The starting design was a helical minibinder of 77 residues, modelled against the bacterial small heat shock protein C2.

Target sequence: MAIVKYNPIKELRTMQEQMNRLLDLAWNRETGEDMREGVWQPAVDIYEDDESVVIKAEIPDVDQKDIEVKIEDNTLTLKGERRHDQSVKKENYHRVERYYGTFQRSFHLPHTIAQEKIKASCDRGVLTITLPKKGEKKPKQITVEVK

Starting binder sequence: SHRRMMNFMFKAFAILSAQYVAKTPSKKKARKYSKYMKKVIRKYKRKFRKGELAKLNAFQVADAMMVKVMKFVDDNQ

A model of the two together, with the target as the first chain:
Amino acid sequence: MAIVKYNPIKELRTMQEQMNRLLDLAWNRETGEDMREGVWQPAVDIYEDDESVVIKAEIPDVDQKDIEVKIEDNTLTLKGERRHDQSVKKENYHRVERYYGTFQRSFHLPHTIAQEKIKASCDRGVLTITLPKKGEKKPKQITVEVK
Amino acid sequence: SHRRMMNFMFKAFAILSAQYVAKTPSKKKARKYSKYMKKVIRKYKRKFRKGELAKLNAFQVADAMMVKVMKFVDDNQ
Repeated sequence: MAIVKYNPIKELRTMQEQMNRLLDLAWNRETGEDMREGVWQPAVDIYEDDESVVIKAEIPDVDQKDIEVKIEDNTLTLKGERRHDQSVKKENYHRVERYYGTFQRSFHLPHTIAQEKIKASCDRGVLTITLPKKGEKKPKQITVEVK
Repeated sequence: SHRRMMNFMFKAFAILSAQYVAKTPSKKKARKYSKYMKKVIRKYKRKFRKGELAKLNAFQVADAMMVKVMKFVDDNQ
């Protein structure tokens, strides 16, 4: 970006992303074993345009009934669980590389978000949370005074 | 271990908090944010020592701390 506009909340979203990456690296190094069960974090994109903020979380193979999106105190909490195929015996797996178990992410909702209009949908393994902004964008007429 | 991960998380949070404060243009706001971020770190370290975070992993605690900081900054812009 040629001209950097300081946005203190956007910079904190970057910090949160950095925290998550550091913890993920430490988690993989700390266990060294296949600890792909218990707790995991979905990959998340967050983008914004004039009308809304959109969160996309990659949660393939997660049943919709196992997904919860909760809003409280200007905080959006996304949580759920990815379960093993119950019909497959554990000893019959040759390799398990996907993480299973619960996941939880929390995101701050800036005051600009119209919380009552938030919508969530899941399609093709991607959970999309749409966070519309408050206030209608009305063109403002600028009164030009002739002096 | 849970303890090792938590201690790592607190260290990382402190470092990234300092980097965030250094990027804050207003010295007055930077001082205010730094004070609050340190307060959040102390609060959650105390909770950890008291066993109040036993059911949460480092990712969940980091998210909770980030949300508190983000709310504070949003409220004090």

The binder's first helix lay along a helix near the target's N-terminus, with binder F8, M9, F13 and L16 covering target M15, M19, L22 and L23. Its third helix touched that same target helix and also reached the strand running from target F103 to H108. Every structure and binding effect described here was computed, not measured. Each design was compared with the best one so far, called the parent sequence.

The first design, E52->K/A64->Q/D74->E, left predicted binding about the same. Binder positions 52 and 64 had no steady target contact before or after. On the third helix, the longer acid at 74 kept the hydrogen bonds to target H108 and the H111 backbone but lost touch with I9. The starting design remained the parent sequence.

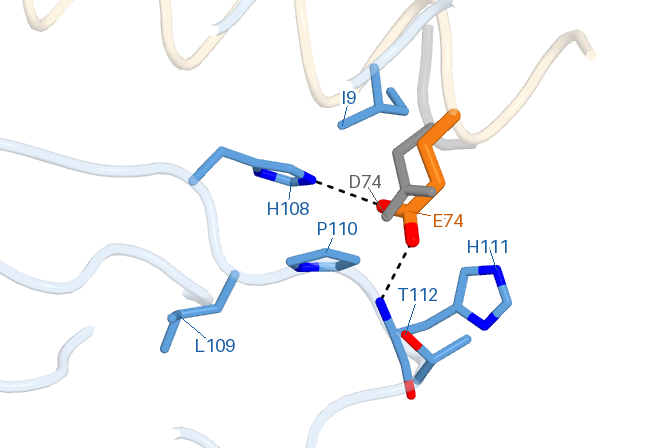
D74->E beside target I9 and H108 to T112, with the old side chain gray, the new one orange and the target blue. Throughout, dashed lines are the polar contacts of just the one model drawn; only those that persist from model to model count as bonds in the text.

K23->L also made no real difference to the modelled interaction. At the end of the first helix, lysine and leucine alike only grazed target Y6 and E11. Binder T24 lost its hydrogen bond to Y6 at no evident cost.

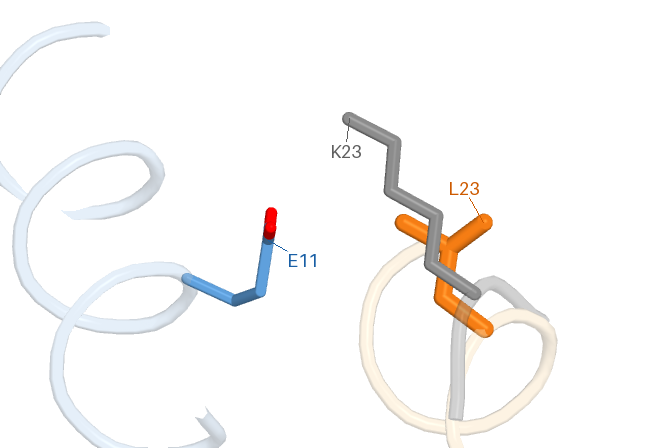
K23->L near target E11.

A12->Q was computed to be neutral. The alanine in the first helix rested on target M19, and glutamine reached L22 as well, so there seemed to be room for a larger side chain but little reward.

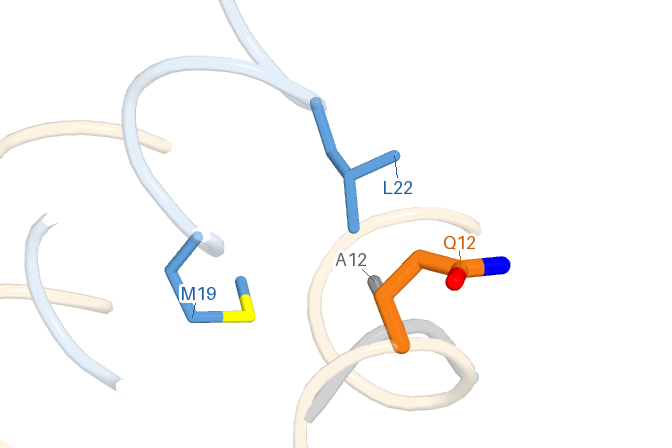
A12->Q with target M19 and L22.

With R4->K, predicted binding held steady. The arginine's salt bridge to target E30 gave way to a glancing contact, suggesting that this pair at the edge of the interface contributed little.

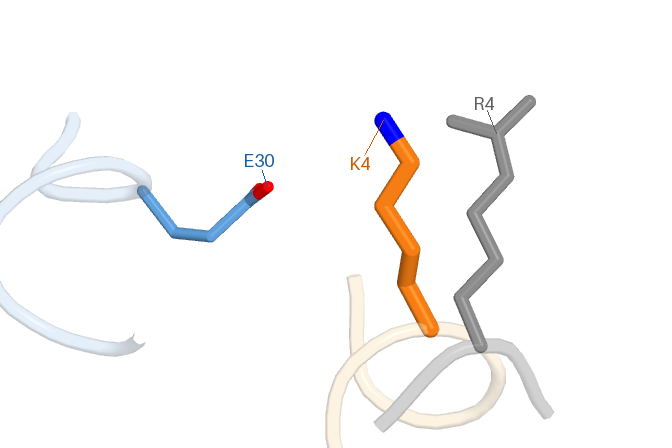
R4->K next to target E30.

The double replacement Y20->M/D74->Y came out about level with the parent sequence in the prediction. Methionine in the first helix lost the tyrosine's hydrogen bond to the target P8 backbone but packed against P8, E11 and L12. Tyrosine at 74 gave up target H108 while still hydrogen bonding to H111. Like the replacements before it, this pair was not kept.

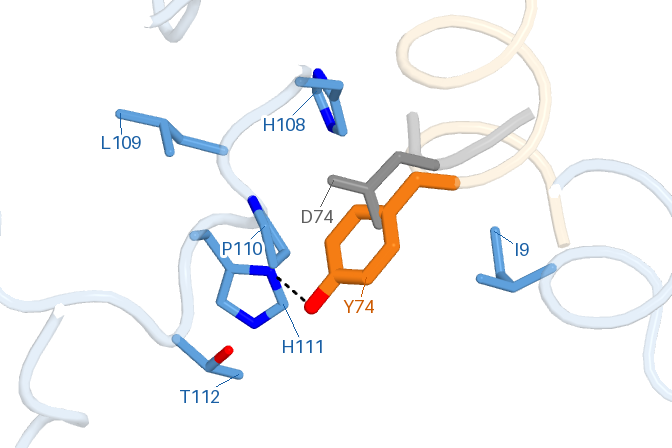
D74->Y among target I9 and H108 to T112.

A62->H/D63->E was predicted to strengthen binding. In the third helix, the alanine had hardly reached target M19 and L23, whereas histidine settled against Q16 and M19. Glutamate gave up a hydrogen bond to target Q16, but kept the salt bridge with R105 and the bond to the S106 backbone, and now packed along R105. Binder Q60 also gained a hydrogen bond to the target W40 backbone. Better filling of this region may explain the gain, though neither replacement was tested alone. This design became the parent sequence.

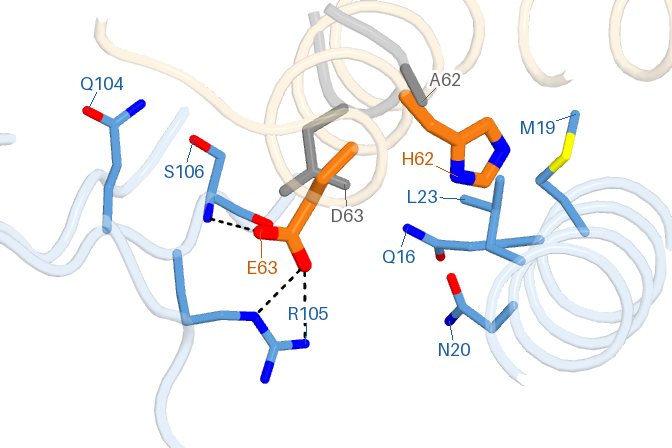
A62->H/D63->E between target Q16, M19, N20 and L23 and the strand from Q104 to S106.

The modelled interaction got much weaker with M5->R/A12->L/V67->I. Arginine in the first helix formed a salt bridge with target E30 but lost methionine's contact with A26. Leucine at 12 spread over target M19, L22 and L23, while binder F8 lost L22, perhaps through crowding. Isoleucine at 67 touched the same strand residues as valine. The loss could not be assigned to any one replacement.

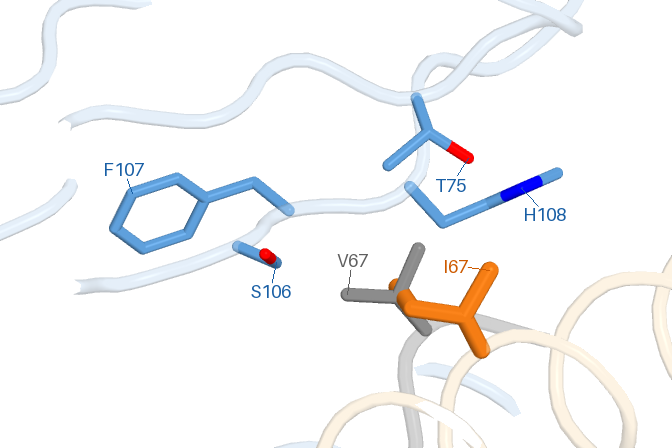
V67->I against target T75, S106, F107 and H108.

R4->L/F8->M/Y20->G was computed to be highly unfavorable. Binder F8 had covered target L22, L23 and A26, and Y20 had held P8, E11 and L12. None of the new residues made steady contact, the pose shifted, and binder M5 came away too. Since positions 4 and 20 had tolerated milder changes, losing the ring at 8, the whole side chain at 20, or both was the likelier cause.

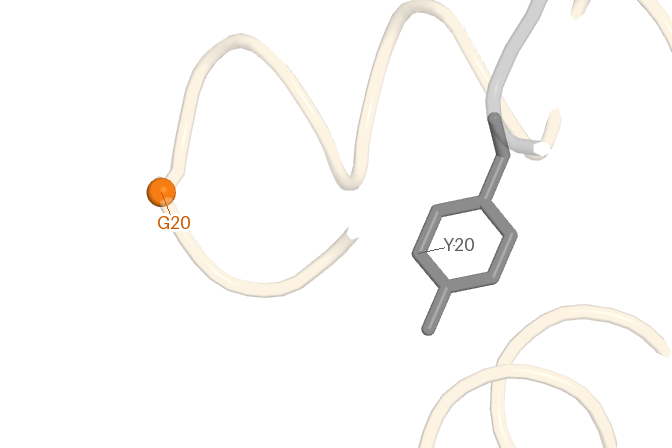
Y20->G, with the old binder laid onto the new pose and no target residue close enough to draw.

For S17->V/N57->V/M70->L, predicted binding weakened. Position 17 only brushed target M15 either way, and leucine at 70 kept methionine's partners while adding I9. Valine at 57, in the loop before the third helix, could not make asparagine's hydrogen bond to target Q41, and nearby binder F59 lost W27. That loop was a plausible, though unproven, source of the loss.

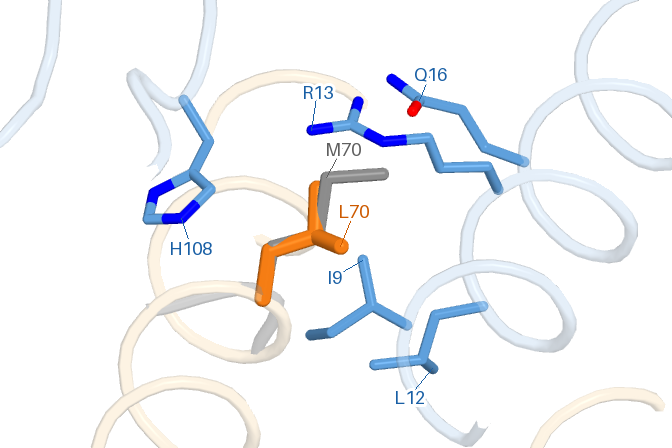
M70->L with target I9, L12, R13, Q16 and H108.

On its own, V67->I was computed to be unfavorable. Both side chains lay on target T75, S106, F107 and H108, and binder K71 lost its contact with target D73. The contacts explained little, but the site may be too snug for an extra carbon. This replacement may also have contributed to the earlier triple's decline.

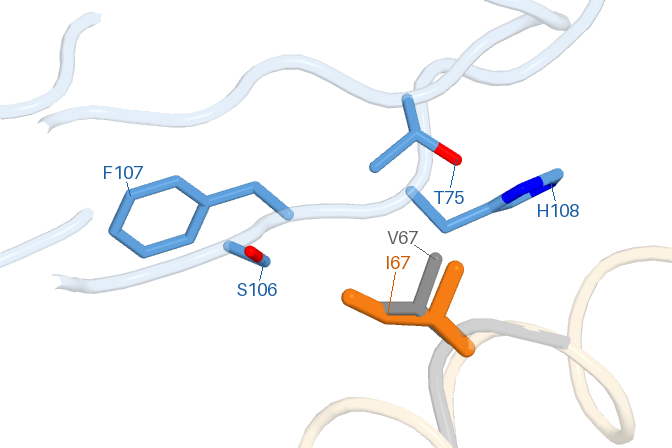
V67->I facing target T75 and S106 to H108.

Q60->Y/E63->F was predicted to weaken binding sharply, and the binder could no longer be placed with confidence. In the parent sequence, Q60 hydrogen bonded to the backbone of target W40 and Q104, while E63 engaged R105 and S106. Bulky rings were probably poor substitutes for these polar links, though no reliable new contacts were available to show it.

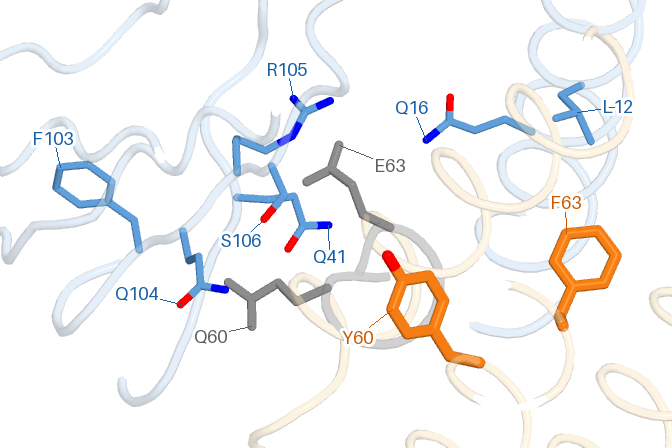
Q60->Y/E63->F laid onto the earlier pose, near target L12, Q16, Q41 and F103 to S106.

The modelled interaction got weaker with H62->A/E63->D/D74->E. Restoring the original residues at 62 and 63 removed the histidine's packing on target Q16 and M19, along with binder Q60's bond to target W40. Glutamate at 74 added contacts with target P110 and H111, yet this did not compensate, which supported the value of the H62 and E63 pair.

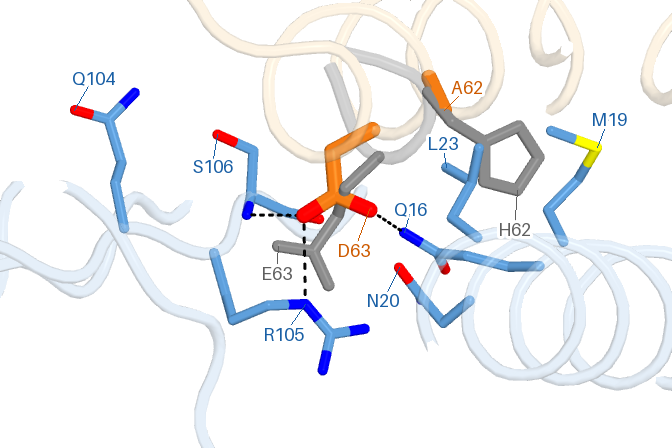
H62->A/E63->D near target Q16, M19, N20, L23 and Q104 to S106.

V69->I/M70->F had no appreciable effect on predicted binding. Isoleucine stayed on target L12, and phenylalanine kept methionine's contacts with L12, R13 and H108 while adding I9. The site accommodated a ring, but the parent sequence stayed as it was.

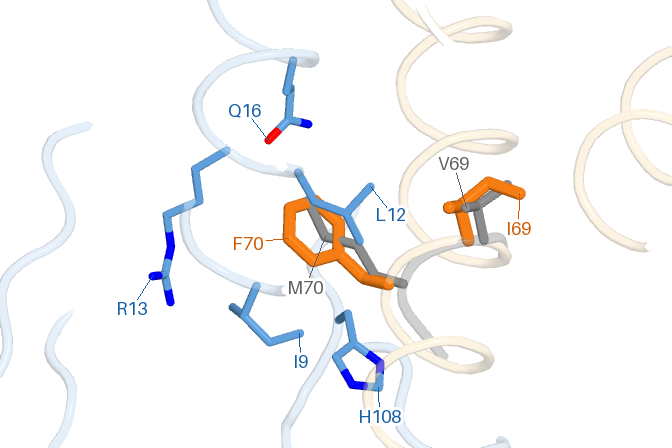
V69->I/M70->F beside target I9, L12, R13, Q16 and H108.

With A64->L/M70->F/D74->E, the modelled interaction got stronger. Leucine brought position 64 within grazing distance of target Q104 and S106, and phenylalanine again reached I9. Glutamate kept the hydrogen bond to target H108 and extended to P110 and the H111 backbone. The last two replacements had each appeared in neutral designs, so the gain may have come from the leucine or from the combination. All three were carried forward.

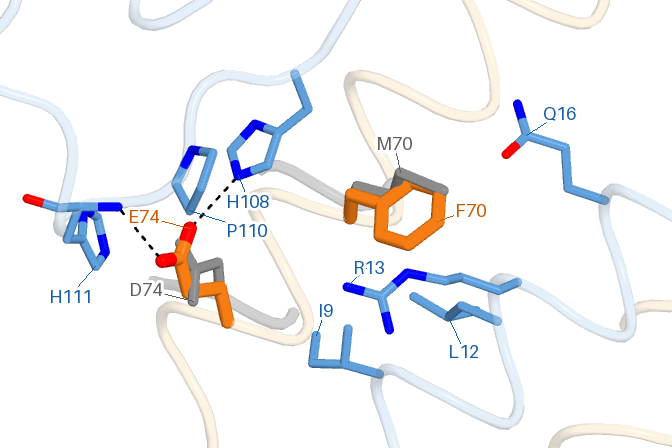
M70->F/D74->E with target I9, L12, R13, Q16, H108, P110 and H111.

The single replacement M6->F was computed to be favorable. Neither side chain at this first-helix position made steady contact with the target, so the effect was presumably indirect, perhaps through the binder's own packing. Binder N57 gained a hydrogen bond to the target V39 backbone, and binder F59 traded target D24 and W27 for N20 and R105. This design became the parent sequence.

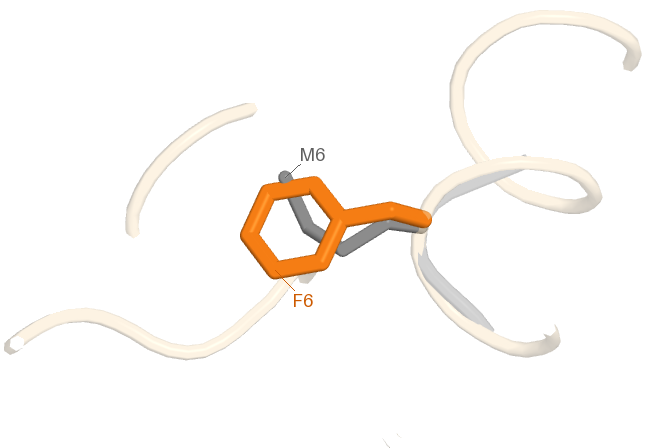
M6->F, with no target residue close enough to draw.

F13->H/E74->I lowered the predicted affinity. Histidine still lay on target M15 and M19, although it is a more polar partner for methionines. Isoleucine touched only target I9, giving up H108, P110 and H111. Either replacement could have been responsible.

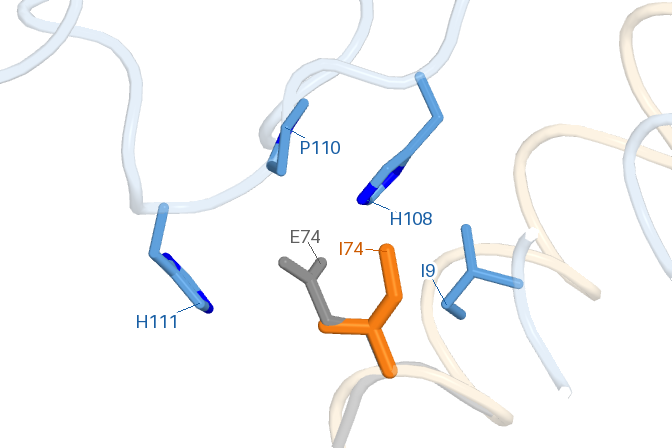
E74->I near target I9, H108, P110 and H111.

Predicted binding fell steeply for E63->Y/V67->L/K71->H. Tyrosine lost the links to target R105 and S106 and only skimmed Q16, while positions 67 and 71 no longer made steady contact. The third helix had in effect let go of the target's strand, and an aromatic residue at 63 had again accompanied a large loss.

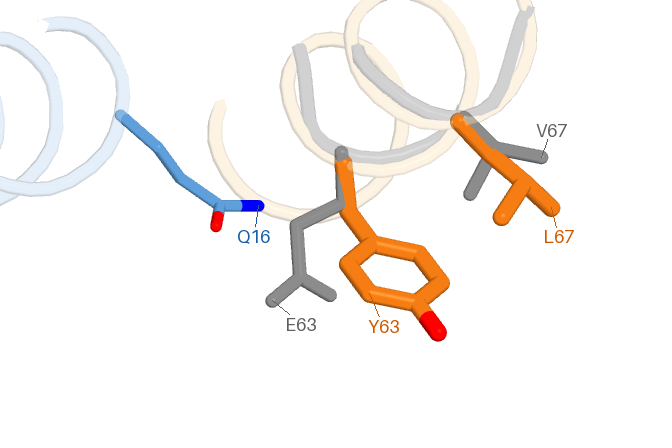
E63->Y/V67->L near target Q16, with the old binder laid onto the new pose.

E74->M was predicted to weaken binding. Methionine packed against target I9, H108 and P110 but lost the hydrogen bonds to H108 and H111. Aspartate, glutamate and tyrosine had all bonded to at least one of these histidines, so the position seemed to need a polar group more than added hydrophobic contact.

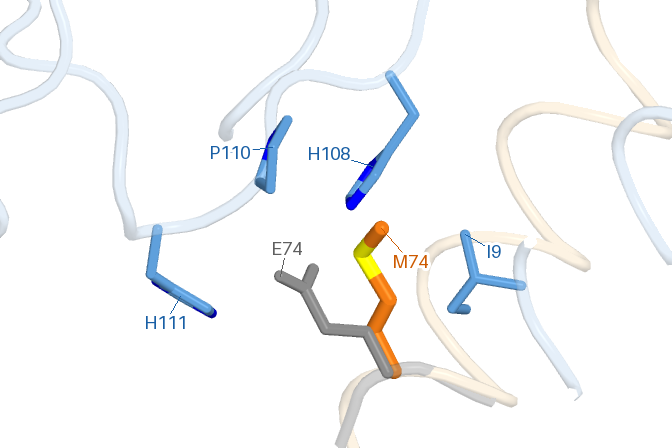
E74->M beside target I9, H108, P110 and H111.

The best design overall carried M6->F/A62->H/D63->E/A64->L/M70->F/D74->E. It was predicted to bind far better than the starting design, with a confidently modelled interface.

Final binder sequence: SHRRMFNFMFKAFAILSAQYVAKTPSKKKARKYSKYMKKVIRKYKRKFRKGELAKLNAFQVHELMMVKVFKFVEDNQ

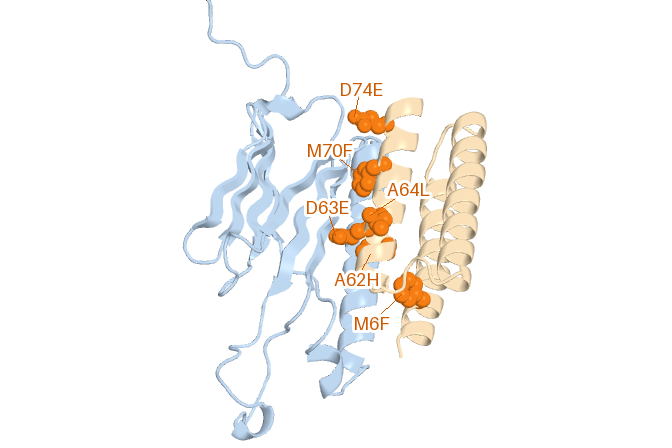
The final complex, with the target pale blue, the binder pale orange and the side chains that differ from the start as orange spheres.

For this target, the predictions favor a hydrophobic face along its N-terminal helix, combined with polar links to the neighboring strand and loops. Binder F8, F13, L16, M66 and F70 supplied much of that face, covering the target from L12 to A26, and position 20 appeared to need a sizeable side chain such as tyrosine or methionine. Among the polar links, the predictions favor glutamate at binder 63 for target R105 and S106, together with histidine at 62. They also favor keeping binder N57 and Q60 for the target's V39 to Q41 loop, and a hydrogen-bonding residue such as glutamate at 74 for target H108 and H111. Valine suited binder position 67, and phenylalanine at 6 helped without steady contact with the target.

The predictions argue against enlarging binder V67 or putting a purely hydrophobic side chain at 74. On the evidence of combined replacements only, they also argue against aromatic residues at 60 and 63, and against stripping the large side chains from 8 and 20.